# Recognition of an Actinomycetota toxin by a nanobody

A binder to this site must cover aromatic and aliphatic groups that lie close to carboxylates. Burying the former is favorable, but stripping water from the latter is costly unless new polar partners replace it. The target is the toxin component of a toxin-antitoxin system from Actinomycetota, and the binder is a nanobody.

Target sequence: MNVLGEVLVEPNALKHGLSPEEVRYAWDTPIACRQRNGQDDPPIWIAVGVLPDGRLAELVAFEDRQGRWRVFHAMTPPTKKFQRELRLNRR

Starting nanobody: QVQLVESGGALVQPGGSLRLSCAASGFTGPINNARWYRQAPGKEREWVAGMMIFSGYKSYEDSVKGRFTISRDDARNTVYLQMNSLKPEDTAVYYCNVSFGRTYWGQGTQVTVSS

This is the structural model for those sequences.
């Protein structure tokens, strides 16, 4: 088990059919990310990342006190609402 | 082939400063997450600092906040750790960790803080 610098995939992130390996890969291959506006503690980060097969996935995560990113939502394809929140369709 | 090379580790007096470098090569795209870890003798490797390259977001373990700064030079594909106000407790091998699809580790650089 590798506990250093890991991207940890919470069970809820697997509900939409992506494997833990796919989720970790996409989180580490973002094309956009930003901190969600708000008062979350810890702060919530959203991203769109590239899956190993080239599809895009939306991801939501936070960083724990040991610097590990905990992804608790992941699905493909990203919804239009998610893409707007991340500002992907800007001209 | 992917390579990470850390440098800058040295013997330094308490209160001193060092800058560690992590030069990344062989990647076919931009790295995203960069992190520094350290491992003191007889202890487990621990996270020190992290940076999301794409956003510029930086985070630090509590004991180094205000003393250490992680940064990146896009032109050189190099990640840095500026360490100020060094203490004997900072003595460790420091490792760079970066990600692009998966994570990669360097070989480490020794920092020794001693009178």
């Amino acid at each position: 088990m590798n506990v250093l610098g890991e991207v940890l995939v919470e069970p809820n992130a697997l509900k939409h059919g992506l494997s833990p390996e796919e989720v970790r890969y996409a989180w580490d291959t973002p094309i956009a990310c930003r901190q969600r506006n708000g008062q979350d503690d810890p702060p919530i980060w959203i991203a769109v990342g590239v899956l190993p097969d080239g599809r895009l996935a939306e991801l939501v995560a936070f960083e724990d006190r040991q610097g590990r990113w905990r992804v608790f939502h992941a699905m493909t394809p990203p919804t239009k609402k998610f893409q707007r929140e991340l500002r992907l369709n800007r001209r | 082939q992917v390579q990470l090379v850390e440098s800058g580790g040295a013997l330094v007096q308490p209160g001193g400063s060092l800058r560690l470098s992590c030069a990344a090569s062989g990647f076919t795209g931009p790295i995203n997450n960069a992190r520094w870890y350290r491992q003191a003798p007889g202890k487990e490797r621990e996270w020190v600092a992290g940076m999301m390259i794409f956003s510029g977001y930086k985070s630090y373990e509590d004991s180094v906040k205000g003393r250490f700064t992680i940064s990146r030079d896009d032109a050189r594909n190099t990640v840095y750790l500026q360490m100020n106000s060094l203490k004997p407790e900072d003595t460790a091998v420091y490792y760079c960790n970066v990600s692009f699809g998966r994570t990669y580790w360097g070989q480490g650089t020794q920092v020794t803080v001693s009178s």

Numbering is sequential along each chain and follows no antibody scheme. At the outset, the nanobody's second binding loop, CDR2, lies against target Cys33, Trp45, Glu63 and Trp69, while CDR1 and CDR3 meet target Asp28. All structures and outcomes here are computed predictions, untested by experiment. Each variant is made from, and compared with, the parent, meaning the best nanobody so far.

1. F100L is a predicted gain for binding. In CDR3, Phe100 only grazes target Asp28, and Leu100 grazes both Asp28 and Thr29. Binder Asn32 gains a hydrogen bond to the Asp28 backbone and the Gly101 backbone gains one to the same residue, although Ser99 loses its packing there. The smaller side chain may help by letting its neighbors settle. This variant becomes the parent.

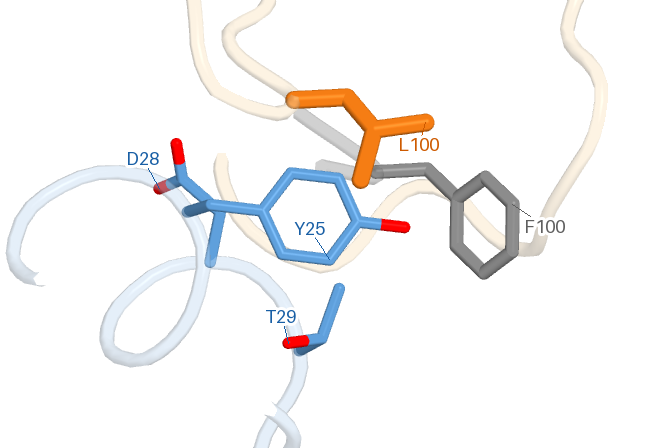
F100L, with the old side chain in gray, the new in orange, and target Tyr25, Asp28 and Thr29 in blue. Only one of the repeated predictions is pictured each time, with dashes for its possible hydrogen bonds; the discussion ignores those that don't recur across predictions.

2. In this model, N33Y with S99A appears to leave the binder worse at binding the target. Asn33 in CDR1 and Ser99 in CDR3 both hydrogen-bond to target Asp28. Tyr33 bonds to target Trp27 instead and rests against Trp27, Asp28 and Trp69, while Ala99 has no hydroxyl to offer. Covering a carboxylate while withdrawing its partners is a plausible cost, and the parent stands.

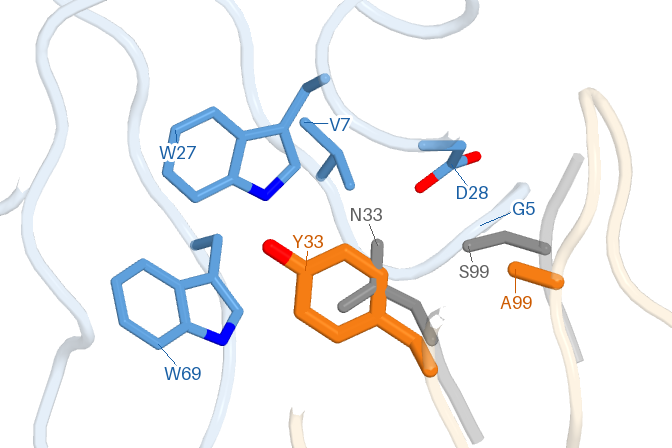
N33Y and S99A near target Trp27, Asp28 and Trp69.

3. The N33Q, R35Q, G101T variant is predicted to bind far less strongly, and is dropped. In the parent, Asn33 and the Gly101 backbone hydrogen-bond to target Asp28, and Arg35 lies against target Glu6. The variant cannot be placed reliably. A branched threonine may distort the CDR3 backbone, but the changes cannot be separated.

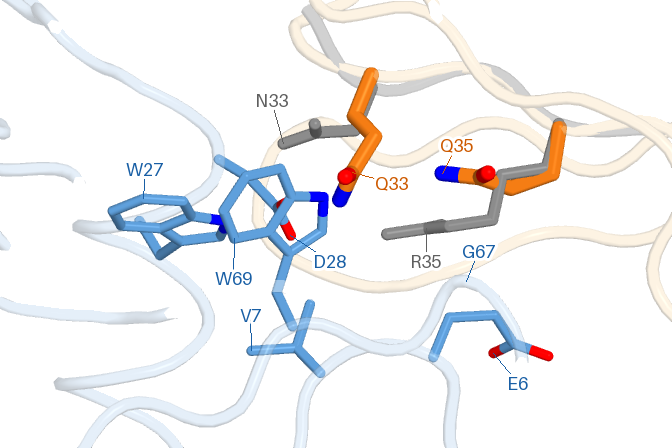
N33Q and R35Q laid onto the parent's pose, near target Glu6, Trp27 and Asp28.

4. As for M52R, the modelled binder ends up binding about as well as before. Met52 in CDR2 contacts target Trp45 and Trp69. Arg52 keeps Trp69, exchanges Trp45 for Trp27, and hydrogen-bonds to the Trp27 backbone. Elsewhere, the binder's Gly101 backbone gains a bond to target Arg24 as Asn32 loses its bond to Asp28. The exchanges seem to cancel, and methionine stays.

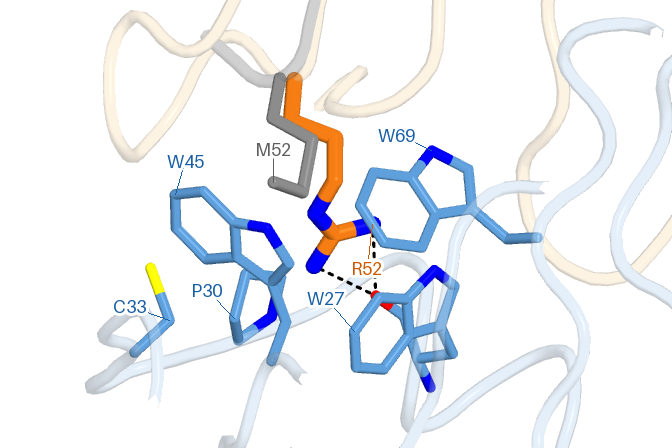
M52R among target Trp27, Trp45 and Trp69.

5. With S55F and G101V, predicted binding suffers greatly. Ser55 in CDR2 only brushes target Trp45, whereas Phe55 reaches Cys33. Val101 meets target Tyr25 but gives up glycine's backbone hydrogen bond to Asp28. Binder Phe54 also leaves target Ala32 and Cys33, and binder Asp62 loses a salt bridge to target Arg65. The added bulk seems to displace more than it supplies, and neither change is kept.

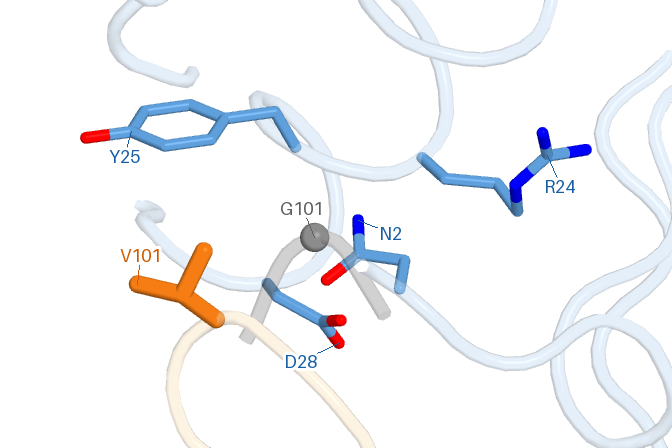
G101V beside target Arg24, Tyr25 and Asp28.

6. Within the binder, the M52Q and F54T changes leave its computed affinity about the same. Gln52 contacts target Cys33 in place of Trp45 and Trp69. Phe54 spans the target from Pro30 to Cys33, and Thr54 retains only Pro30 and Ala32. This suggests that the ring is dispensable, but the parent is retained.

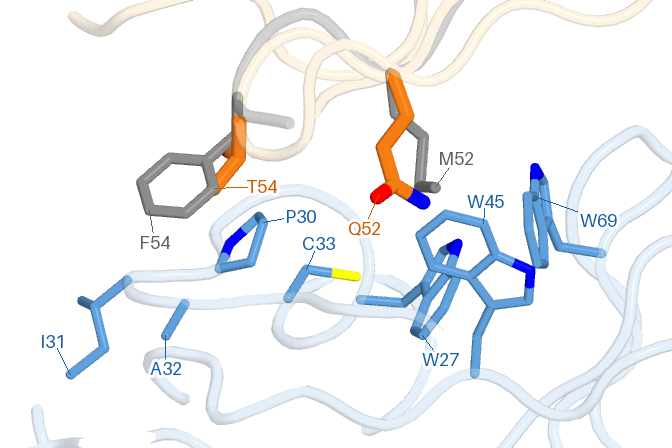
F54T and M52Q with target Pro30, Ala32, Cys33, Trp45 and Trp69.

7. S55P with T103S is a predicted gain for binding. Where Ser55 skims target Trp45, Pro55 sits against Cys33, and binder Tyr57 adds packing against target Glu63. In CDR3, Ser103 preserves threonine's hydrogen bond to target Glu6. Proline may contribute a compact nonpolar surface and a stiffer loop, although its share is not isolated. Both changes pass into the new parent.

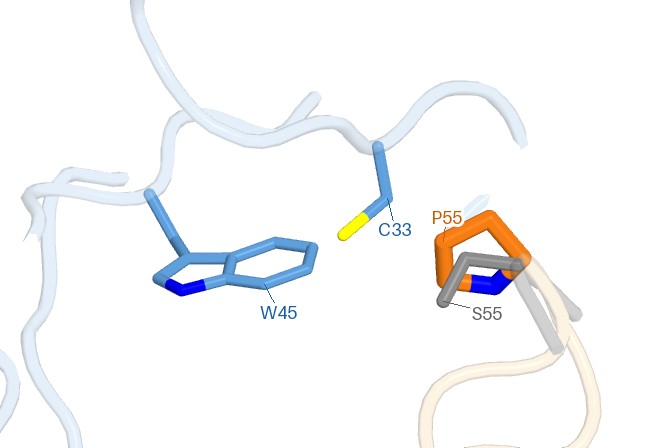
S55P beside target Cys33 and Trp45.

8. In this model, M52R on the new parent appears to leave the binder worse at binding the target. Met52 now touches target Trp27, Cys33, Trp45 and Trp69. Arg52 again bonds to the Trp27 backbone and lies against only Trp27 and Trp69, and binder Phe54 loses Cys33. The previously neutral change is rejected, perhaps because there is now more nonpolar packing to forfeit.

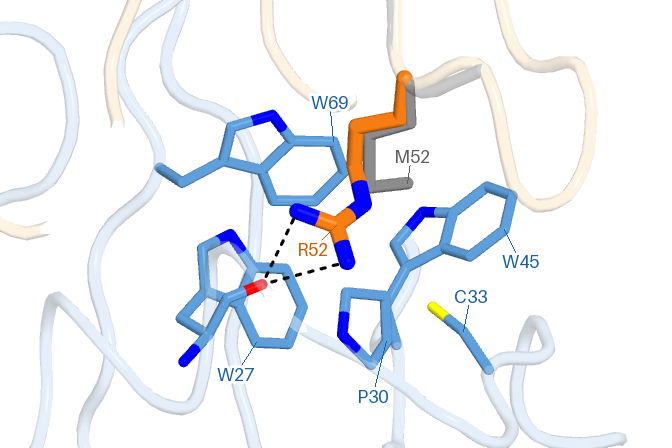
M52R with target Trp27, Cys33, Trp45 and Trp69.

9. The R35K, L100K, S103Y variant is expected to bind far less strongly. Lys35 stays against target Glu6 and adds a bond to the Gly67 backbone. Tyr103 trades serine's bond to target Glu6 for one to the Val7 backbone, with wider packing. Lys100, however, loses leucine's contact with target Tyr25 and its backbone bond to Asp28. Loosening CDR3 there may outweigh the additions, and none of the changes is kept.

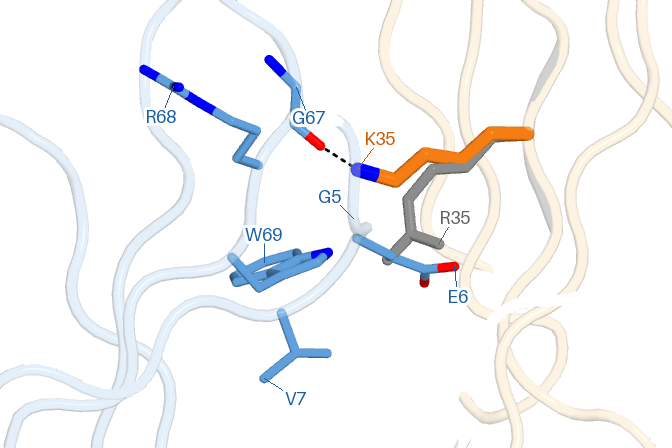
R35K near target Glu6, Gly67 and Trp69.

10. As for R35T, F54V and S99R, the binder ends up binding better in the prediction. Thr35 gives up arginine's contact with target Glu6, and Val54 keeps only target Pro30 and Ala32. Arg99 replaces serine's hydrogen bond to target Asp28 with a salt bridge and also lies against Val7. Binder Ser103 shifts its bond from target Glu6 to the Gly5 backbone. Charge pairing is a likely benefit, though it is not tested alone. This variant becomes the parent.

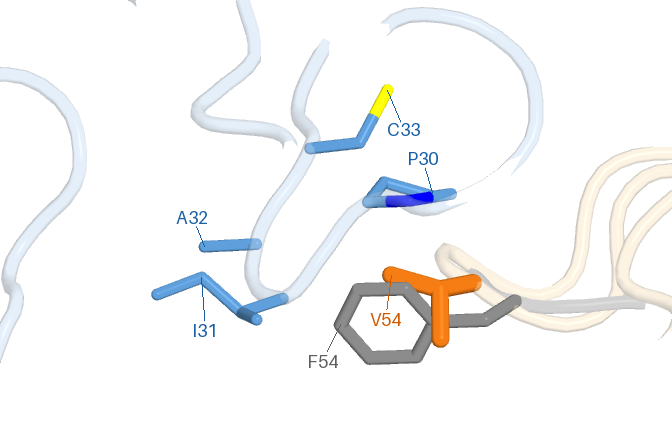
F54V against target Pro30, Ile31, Ala32 and Cys33.

11. On the matter of P55M with Y57W, predicted binding suffers severely. In the parent's CDR2, Pro55 covers target Cys33 and Trp45, while Tyr57 rests on target Trp45 and Trp69 and hydrogen-bonds to Glu63. No dependable arrangement emerges for the variant, which is discarded. Both replacements are larger and tryptophan lacks the hydroxyl, so a close fit may be disrupted.

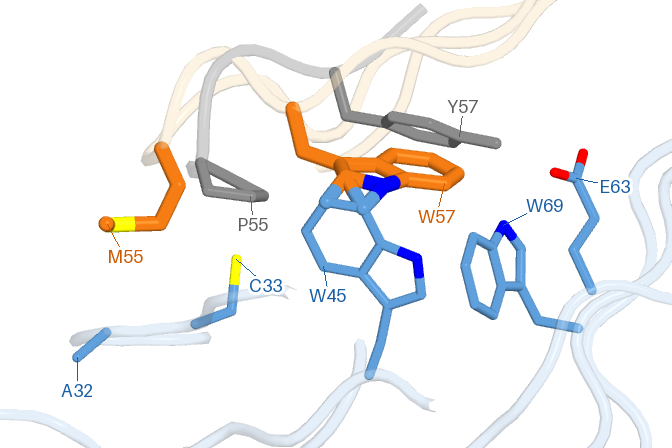
Y57W and P55M near target Cys33, Trp45, Glu63 and Trp69.

12. Within the binder, the N32G, V54A and P55A changes sharply decrease its computed affinity. Gly32 loses asparagine's contact with target Pro30, Ala54 loses target Ala32, and Ala55 loses target Cys33. CDR3 also sheds contacts with target Gly5, Tyr25 and Asp28. Trimming these side chains together probably leaves too little surface to seat the loops. The parent is unchanged.

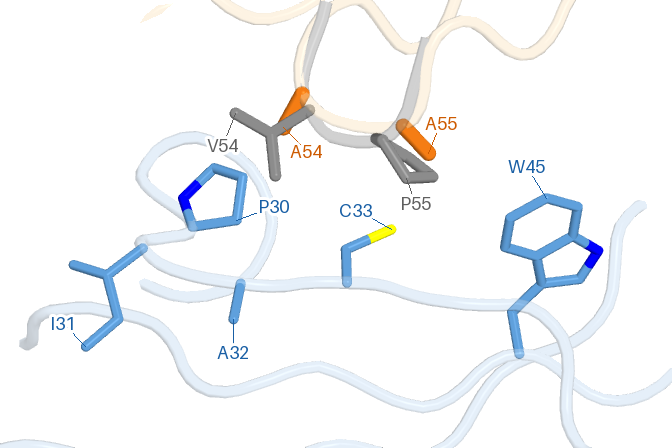
V54A and P55A with target Pro30, Ala32, Cys33 and Trp45.

13. S59V is a large predicted loss for binding. Ser59 in CDR2 hydrogen-bonds to target Glu63, and with valine the model finds no convincing placement for the binder. Because the change is made alone, the effect belongs to this position. Valine presumably both removes a partner from the carboxylate and crowds it with methyl groups. Serine stays.

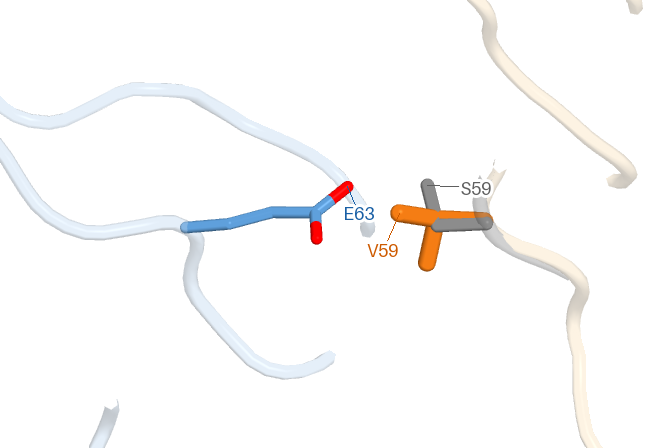
S59V laid onto the parent's pose, beside target Glu63.

14. In this model, N32D with S103L appears to leave the binder much worse at binding the target. The parent's Asn32 touches target Pro30, and its Ser103 bonds to the target's Gly5 backbone. The variant's position is uncertain, and it is set aside. A new negative charge near target Asp28 could be responsible, as could the loss of the serine hydroxyl.

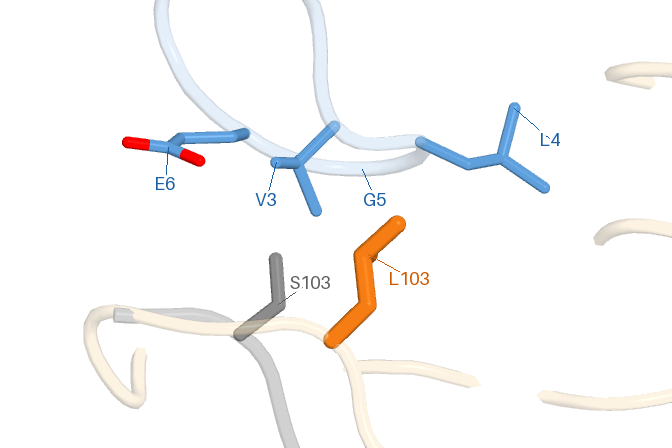
S103L laid onto the parent's pose, near target Leu4, Gly5 and Glu6.

15. The V54F variant is predicted to bind about as strongly as the parent. Restoring the ring adds target Ile31 and Cys33 to valine's contacts with Pro30 and Ala32, while binder Pro55 loses target Trp45. The broader contact brings no evident advantage, so valine stays. By inference, the gain in variant 10 owes more to R35T, S99R or both.

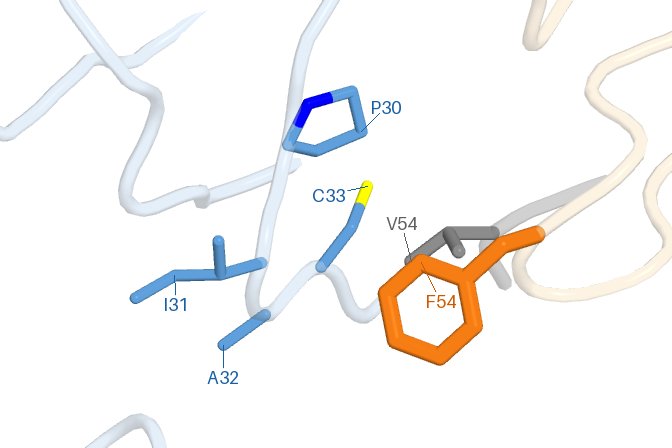
V54F against target Pro30, Ile31, Ala32 and Cys33.

16. As for N33Q, the modelled binder ends up binding about as well as before. In this parent Asn33 only grazes target Trp27 and Asp28, and Gln33 extends similarly faint contact to Val7 and Trp69. Neither amide seems to bear much load, and asparagine is kept. This hints that the other changes caused the loss in variant 3, though that parent differs.

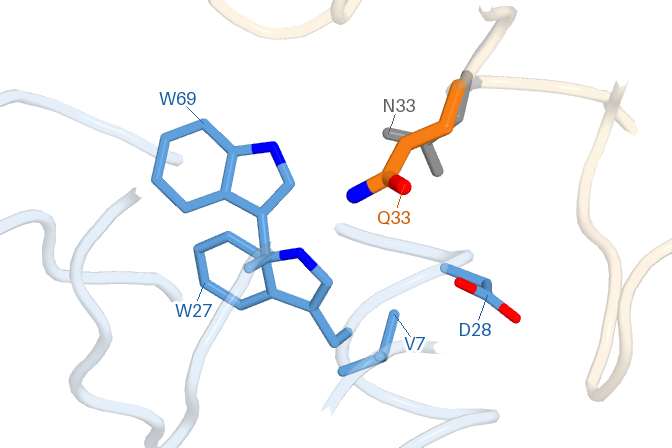
N33Q near target Val7, Trp27, Asp28 and Trp69.

17. With N32Q and P55R, predicted binding suffers. The nanobody adopts a different pose. Position 32 moves from target Pro30 to Glu63 and the Asp64 backbone, and position 55 leaves target Cys33 and Trp45 for Trp27 and a salt bridge with Asp28. These attractive contacts apparently do not repay the loss of the original arrangement, and the parent stands.

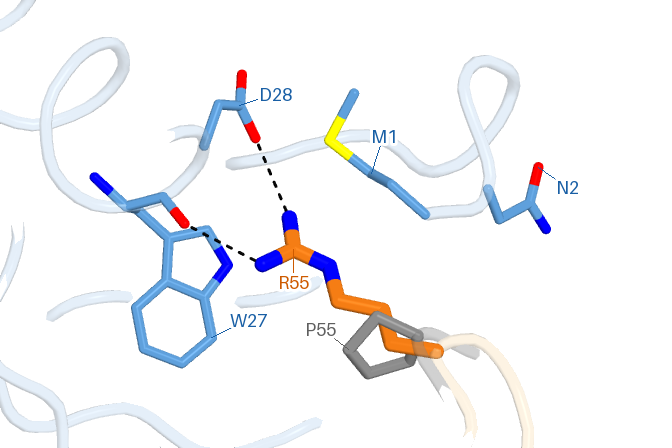
P55R near target Trp27 and Asp28, with the parent laid onto the new pose.

18. Within the binder, the P55M, Y57S and R99Y changes greatly decrease its predicted affinity. They remove the proline covering target Cys33 and Trp45, the tyrosine bridging target Trp45, Glu63 and Trp69, and the charge paired with target Asp28. No trustworthy complex results, so the loss cannot be apportioned between CDR2 and CDR3. None of the changes is kept.

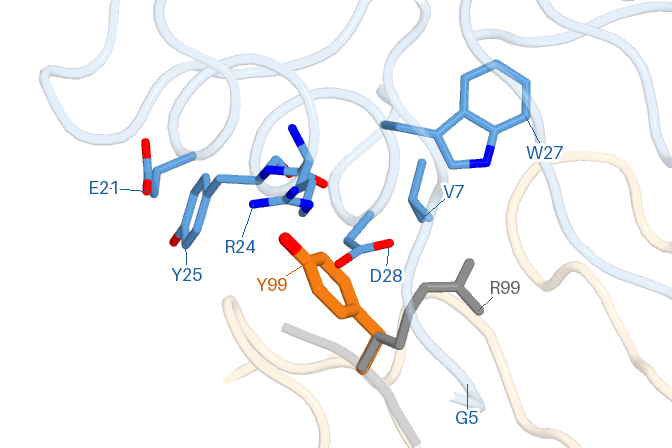
R99Y laid onto the parent's pose, near target Val7, Tyr25 and Asp28.

19. P55R with S103L is a large loss for modelled binding. The binder gives up the proline lying against target Cys33 and Trp45 and the serine bonded to the target's Gly5 backbone, and its placement becomes unreliable. Each change also occurs in another weakened variant, but never alone, so either or both may be at fault.

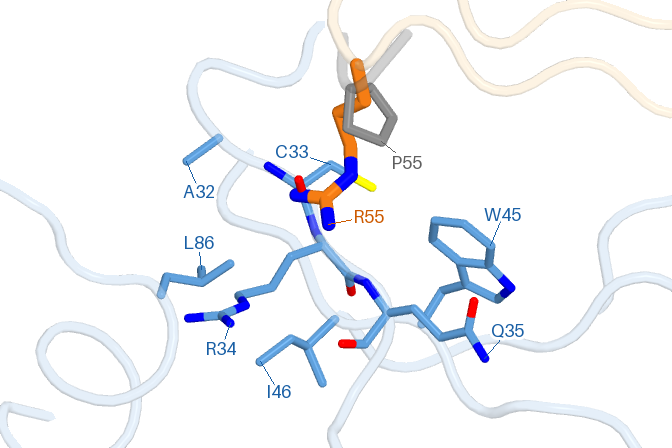
P55R laid onto the parent's pose, near target Ala32, Cys33 and Trp45.

The best design is variant 10, which carries R35T, F54V, S55P, S99R, F100L and T103S. It is predicted to bind far better than the starting nanobody, and its interface is modelled with confidence.

Final sequence: QVQLVESGGALVQPGGSLRLSCAASGFTGPINNATWYRQAPGKEREWVAGMMIVPGYKSYEDSVKGRFTISRDDARNTVYLQMNSLKPEDTAVYYCNVRLGRSYWGQGTQVTVSS

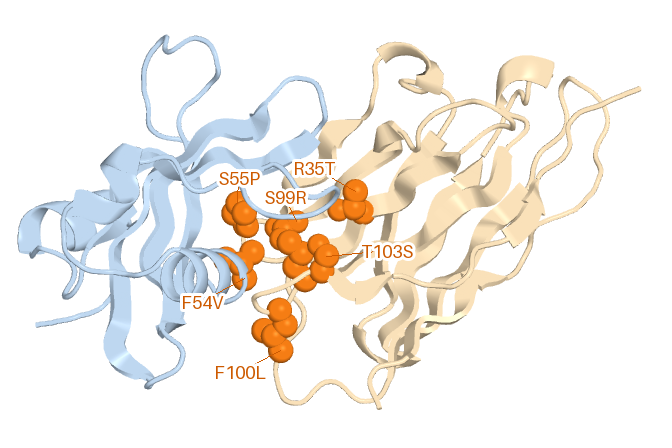
The final complex, with the target pale blue, the binder pale orange, and side chains that differ from the start as orange spheres.

The predictions favor a binder that gives the target's Asp28 and Glu63 polar partners. Binder Ser59 and Tyr57 offer hydroxyls to Glu63, with the most direct evidence for Ser59, while binder Arg99 and the Gly101 backbone engage Asp28. A small polar residue at binder position 103 suits the target's Gly5 backbone.

Around these bonds, they favor closely fitted nonpolar surface: binder Met52 and the Tyr57 ring on target Trp69, Pro55 on target Cys33 and Trp45, and Leu100 on target Tyr25. The binder's neutral Asn32 rests on target Pro30, its framework Tyr37, Arg45 and Trp105 cover target Leu4, and its Trp47 meets target Gln66 and Gly67. Binder position 54 accepts valine or phenylalanine, and position 33 either amide.

The predictions disfavor valine at binder position 59 and, once Pro55 and Ser103 are present, arginine at 52. Less certainly, since the evidence comes from combined changes, they argue against bulk at 55, 101 or 103, charge at 32 or 100, replacing Tyr57, and trimming several packing side chains at once.